# Reshaping a minibinder for a bacterial HxlR-type protein

Our starting design was a 90-residue minibinder that laid two helices, and the loop between them, against a mostly helical surface. That surface belonged to the target, a bacterial HTH hxlR-type domain-containing protein. Every structure and every shift in binding here came from computation, not measurement.

The target sequence: MEKIPELCHVGDALEIIVGKWKPMILLVLLQEGTKRFSDLKRKLPDISQKMLTQNLRELEEEGIIERIVYPEVPPRVEYSISEYGRSLEPLLDAMHSWGVSHVLRKEEKLLHVK

The starting design: SEAERNARLEWIAVASAALFEQLVQQTGVPPKQIFAYMAHELRKVMRKHGYTKKEILKVLKEMKRLAKKWLRAQGMGEDAELLDEVSDND

Let's walk along the binder. On its first helix, W11 and A18 met the target's M95 and W98, while I12, A15 and L19 covered a hydrophobic patch formed by target A13, L14, I17 and V18. The loop rested on target I4 and E6. The second helix ran back over target V10, L14 and V18, with binder K48 and H49 making polar contacts to target E15.

## 1. W11→M + A15→G

With W11→M + A15→G, predicted affinity increased greatly over the starting design. On the binder's first helix, tryptophan had lain against target M95, and the slimmer, more flexible methionine reached W98 as well. Glycine gave up most of alanine's contact with target I17, but binder E10 now met target W98, and binder A18 met target L91. Less bulk may have let the helix settle more snugly, though we cannot credit either swap alone. Both were carried forward.

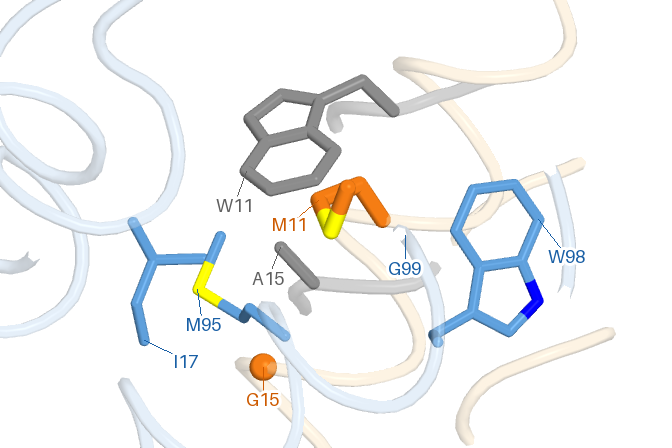
W11→M + A15→G, with old side chains in gray, new ones in orange, and target I17, M95, W98 and G99 in blue. Here and below, any dashes link polar atoms that lie close in one sampled model; a bond that most other predictions lack is treated as absent in the text.

## 2. Q22→Y + K48→M

The mutant Q22→Y + K48→M was predicted to impair binding relative to the best design so far, and was set aside. Glutamine had only grazed target S87, P90 and L91, and tyrosine found no lasting partner. On the second helix, lysine had formed a salt bridge with target E15, which uncharged methionine could not replace. Losing that charge pair was a plausible cause.

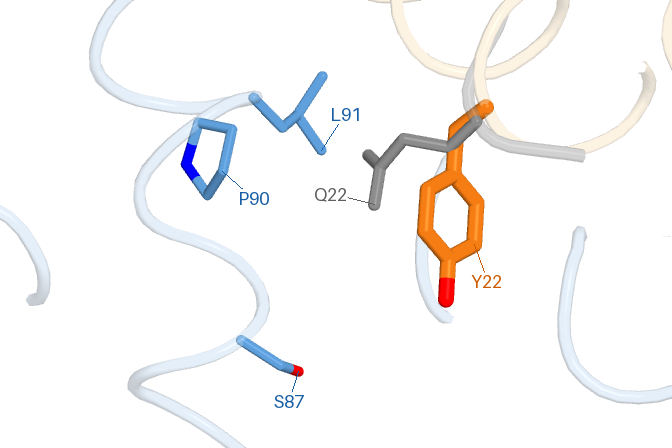
Binder Q22→Y beside target S87, P90 and L91.

## 3. Q22→L + V29→I

Next came Q22→L + V29→I, which left predicted affinity about the same. Leucine, like glutamine, hardly reached target S87. In the binder's loop, the larger isoleucine kept target E6 and added L7, but binder I34 lost its own contact with that leucine. One contact seems to have replaced another, and neither swap was kept.

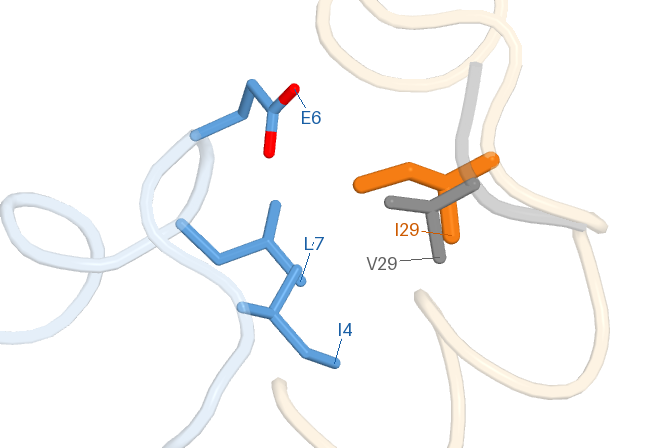
Binder V29→I near target I4, E6 and L7.

## 4. L23→M + H49→N

L23→M + H49→N was predicted to be tolerated, without displacing the best design so far. Methionine extended leucine's contact with target L7 to include V10. Asparagine stayed against target V18 but dropped histidine's hydrogen bond to E15. Either that bond mattered little, or the other swap made up for it.

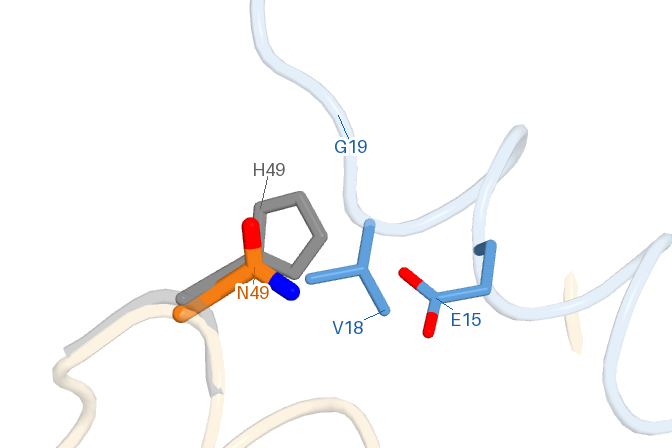
Binder H49→N with target E15, V18 and G19.

## 5. M11→L + G15→I

Predicted affinity decreased with M11→L + G15→I, so methionine and glycine stayed. Leucine held target W98 but let go of M95, while isoleucine pressed on target I17 and M95, which glycine had only skimmed. Meanwhile, binder A18 lost target L91, and binder L19 lost target A13 and L14. A bulky residue at position 15 may have propped the helix away, making contacts at its neighbours' expense.

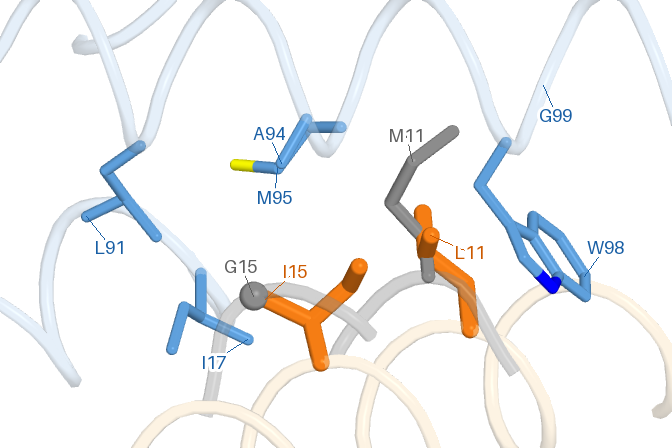
Binder M11→L + G15→I among target I17, L91, M95 and W98.

## 6. M11→I + I12→W

The pair M11→I + I12→W was predicted to be severely damaging and was dropped. Isoleucine preserved methionine's contacts with target M95 and W98. Tryptophan kept target V18, added I17 and even hydrogen-bonded to its backbone. However, binder L19 lost target I17, and binder Y51 lost target V18. The large ring probably crowded a patch that other side chains had already covered.

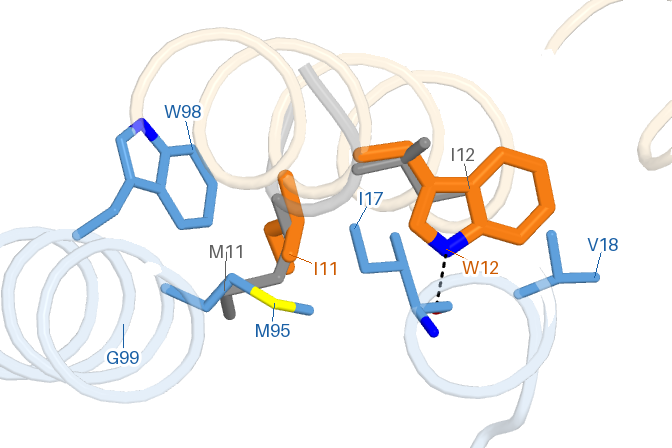
Binder M11→I + I12→W facing target I17, V18, M95 and W98.

## 7. A36→M + H49→K

A36→M + H49→K made no real difference to predicted binding and was not adopted. Alanine had brushed target M1, and methionine made no stable contact there. Lysine replaced histidine's hydrogen bond to target E15 with a salt bridge and still lay against V18. With its charged tip and hydrocarbon stem, it could apparently do both of histidine's jobs.

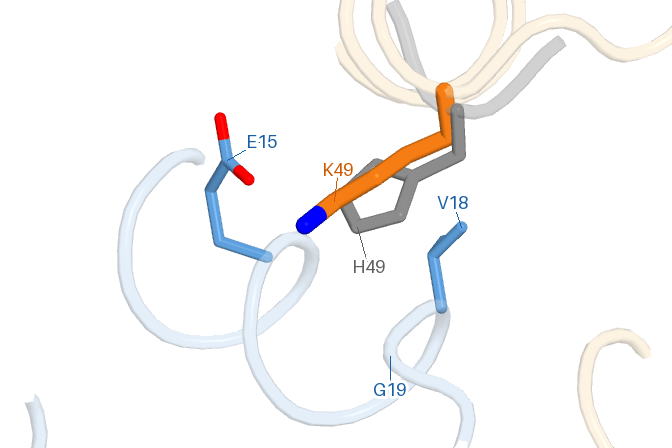
Binder H49→K next to target E15, V18 and G19.

## 8. M11→R + I12→P

Now take M11→R + I12→P, for which predicted affinity decreased. Arginine kept target M95 and hydrogen-bonded to the backbone of V18 and G19, but left W98. Proline lost isoleucine's hold on target V18 and only grazed I17, and binder A18 came off target L91. Proline also lacks the backbone hydrogen that a helix relies on, so it may have distorted this one. Neither swap went forward.

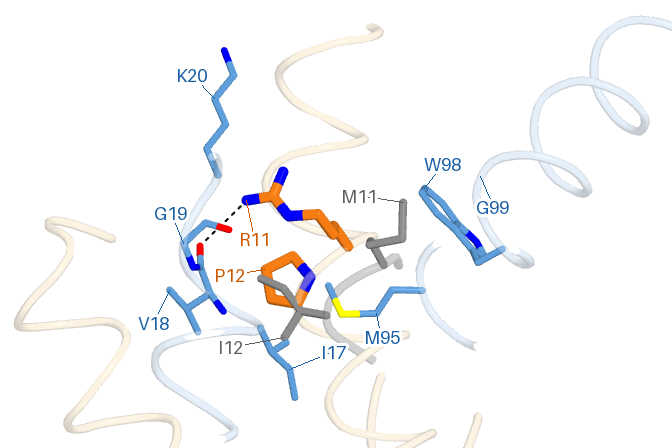
Binder M11→R + I12→P with target I17, V18, G19, M95 and W98.

## 9. R8→H + S16→V

The mutant R8→H + S16→V was predicted to be neutral. Arginine had leaned on target K20, bringing like charges together, whereas histidine hydrogen-bonded to the backbone of target V18. Valine settled against target L14, which serine had scarcely reached. Both changes looked helpful, so the contacts did not explain the flat result. The best design so far stood.

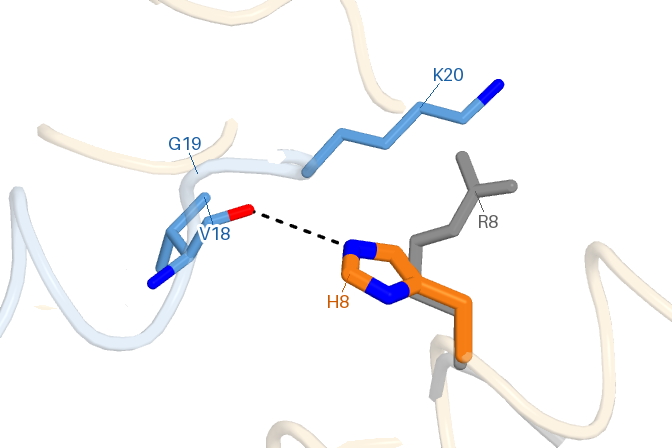
Binder R8→H beside target V18, G19 and K20.

## 10. G15→A + V45→I

G15→A + V45→I was predicted to impair binding and was discarded. Alanine regained target I17, and isoleucine added target G11 to valine's contacts with L14, E15 and V18. Binder I12 and L23 gained contacts too, yet binder A18 lost target L91 and binder E41 lost target V10. As in mutant 5, a side chain at position 15 may have shifted the helix, although the second swap could also have been responsible.

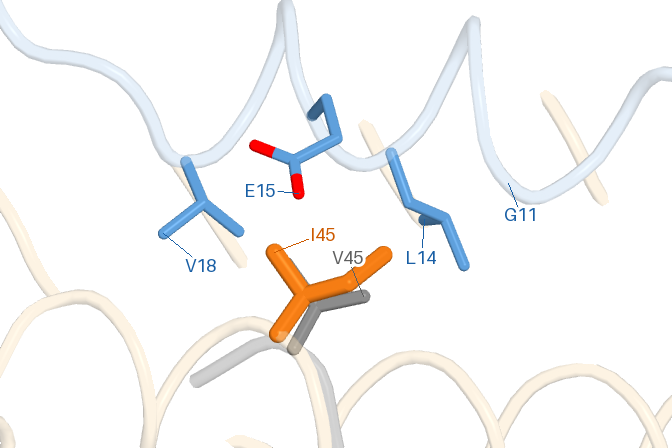
Binder V45→I among target G11, L14, E15 and V18.

## 11. V29→I + E41→K

Predicted affinity held steady with V29→I + E41→K, and neither swap was retained. Isoleucine again took over target L7 from binder I34. Lysine gave up glutamate's contact with target V10 and merely brushed L14. Elsewhere, binder L19 gained target L91 while binder T27 lost target E6, so gains and losses may have cancelled.

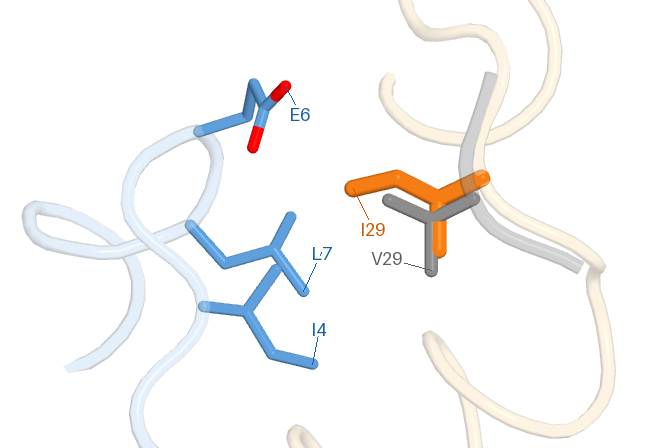
Binder V29→I alongside target I4, E6 and L7.

## 12. L19→I + H49→L

Together, L19→I + H49→L were predicted to be damaging, and both were left behind. Isoleucine, which branches closer to the backbone, kept target A13 and L14 but traded I17 for L91. Leucine at 49 stayed on target V18 without bonding to E15, and binder E41 lost target V10. Mutant 4 had tolerated losing that hydrogen bond, so suspicion fell on position 19, or on placing a nonpolar side chain beside the target's glutamate.

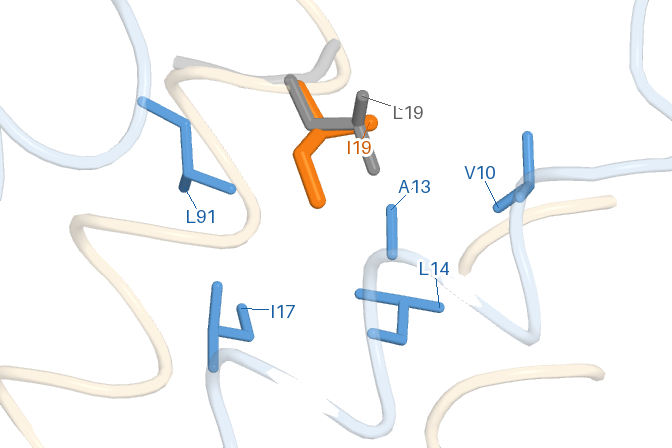
Binder L19→I with target V10, A13, L14, I17 and L91.

## 13. M11→I + V14→S

With M11→I + V14→S, predicted affinity decreased, and the best design so far was unchanged. This time isoleucine held neither target M95 nor W98. Valine had covered target A94 and W98, but small, polar serine kept only W98, and binder A18 lost target L91. The first helix seems to have needed more hydrophobic surface here.

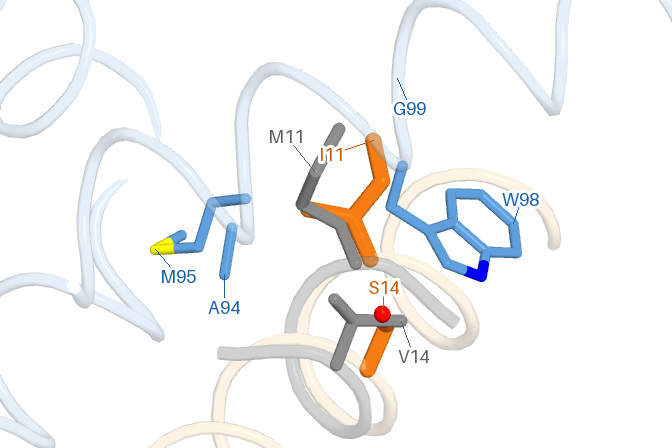
Binder M11→I + V14→S opposite target A94, M95, W98 and G99.

## 14. E10→D + V14→L

The swaps E10→D + V14→L were predicted to impair binding and were not kept. Aspartate, one carbon shorter than glutamate, no longer reached target W98. Leucine stayed on that tryptophan but exchanged target A94 for H102. Binder M11 also lost target W98, and binder A18 lost target L91, suggesting that the fit had loosened along this stretch.

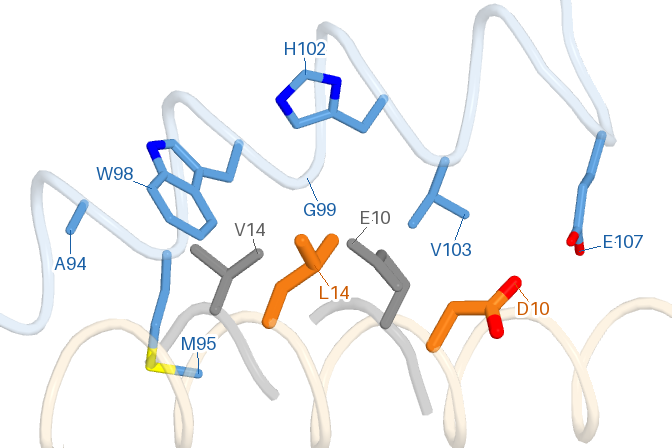
Binder E10→D + V14→L near target A94, M95, W98 and H102.

## 15. M11→Y + L42→I

For M11→Y + L42→I, predicted affinity decreased, so both swaps were dropped. Tyrosine touched target M95 but missed W98, while isoleucine lay on target L14 as leucine had. A rigid ring may have fitted less well than flexible methionine, though altered branching at position 42 could have contributed.

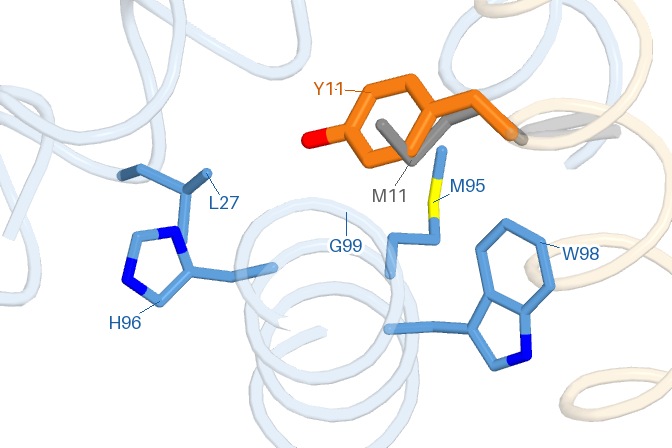
Binder M11→Y among target L27, M95, H96 and W98.

## 16. E10→M + L23→R

E10→M + L23→R was predicted to be advantageous and became the best design so far. Methionine sat on target W98 as glutamate had, but offered the ring a nonpolar partner. Arginine kept leucine's contact with target L7 and added V10, plausibly through its long hydrocarbon stem. Binder I12 also gained target I17, and binder L19 gained target L91. Better hydrophobic coverage was a likely reason, although the share of each swap remained unknown.

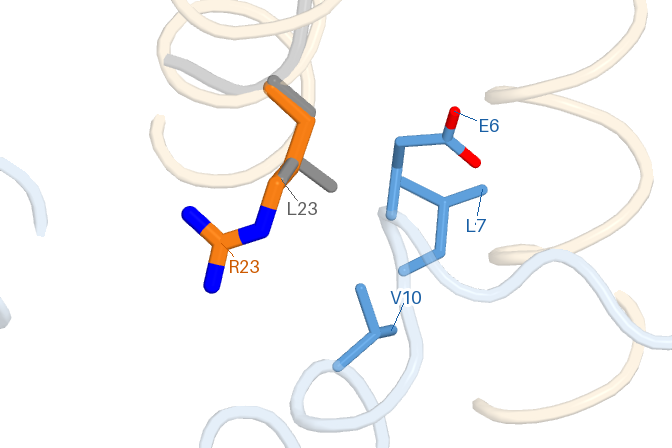
Binder L23→R beside target E6, L7 and V10.

## 17. M10→Y + I12→L

Against that updated design, M10→Y + I12→L was predicted to impair binding and was set aside. Tyrosine still met target W98, and leucine still met target I17 and V18. The visible loss was binder L19's contact with target I17, as in mutant 6. Perhaps a change of shape at position 12 disturbed how the two binder residues shared that partner.

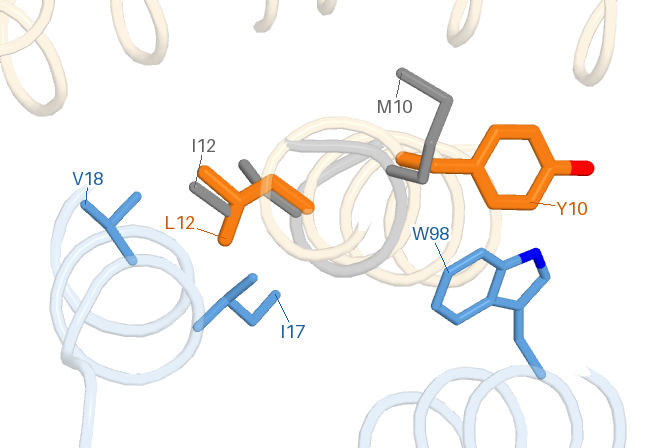
Binder M10→Y + I12→L with target I17, V18 and W98.

## 18. M11→F + Q22→L

Predicted affinity decreased for M11→F + Q22→L, and neither swap stayed. Phenylalanine kept target M95 and W98 and added P23, while binder V29 gained target I4. But in the best design so far, glutamine had hydrogen-bonded to the backbone of target S87, and leucine could only rest on P90. Binder I12 also lost target I17. Those losses may have outweighed the added packing.

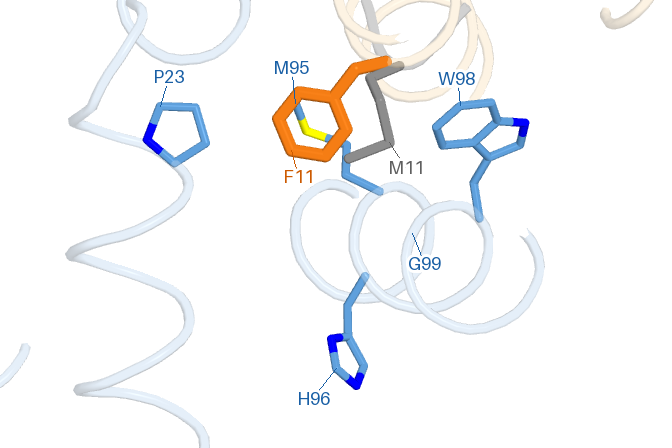
Binder M11→F near target P23, M95, H96 and W98.

## 19. L19→K + L42→P

The mutant L19→K + L42→P was predicted to be highly damaging and was rejected. It could not be placed reliably on the target, so we had no new contacts to read. Binder L19 had covered target A13, L14, I17 and L91, and binder L42 had shared target L14. Presumably a charge in that hydrophobic patch, a proline in the second helix, or both undid the fit.

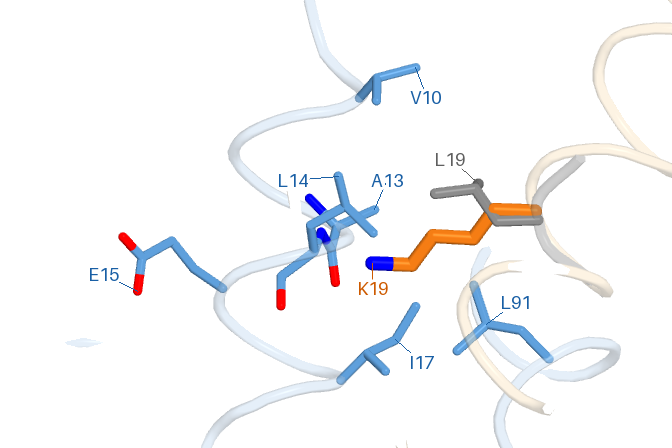
Binder L19→K laid onto the earlier design's pose, with target A13, L14, I17 and L91.

## The best design and what this target wants

Mutant 16 was the best overall. It carried E10→M + W11→M + A15→G + L23→R, all on the first helix, and its predicted affinity was far above that of the start.

The final design: SEAERNARLMMIAVGSAALFEQRVQQTGVPPKQIFAYMAHELRKVMRKHGYTKKEILKVLKEMKRLAKKWLRAQGMGEDAELLDEVSDND

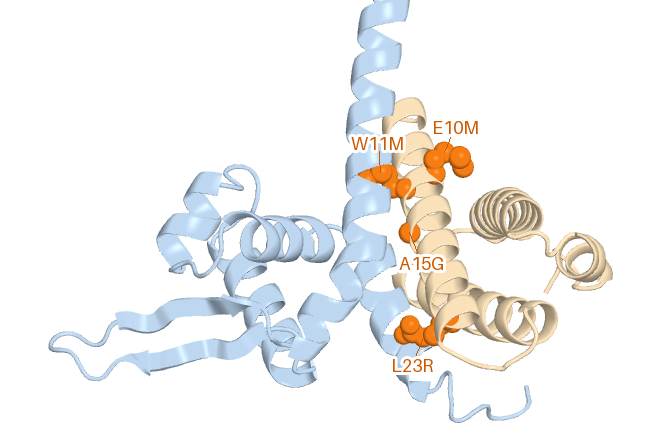
The whole final complex, with the target in pale blue, the binder in pale orange, and side chains that differ from the start as orange spheres.

So what did the predictions favor? Swaps always came in pairs, so our preferences for single positions are inferences. Facing target A94, M95 and W98, the favored binder had flexible methionines at 10 and 11 and a compact valine at 14. Glycine at 15 appeared to help binder A18 reach target L91. Binder I12 and L19, with L42, V45 and M46, supplied aliphatic cover for the patch around target L14, I17 and V18, while long R23 and aromatic Y37 covered target L7 and V10.

Among polar contacts, the predictions favored binder Q22 for the backbone of target S87, and a positive charge at binder 48 for target E15. Position 49 accepted histidine, asparagine or lysine. They argued against a side chain at 15, a large ring at 12, replacing methionine at 11, a charge at 19, and proline in either helix. Above all, they favored side chains that left their neighbours' packing intact, since added contacts alone often brought no predicted gain.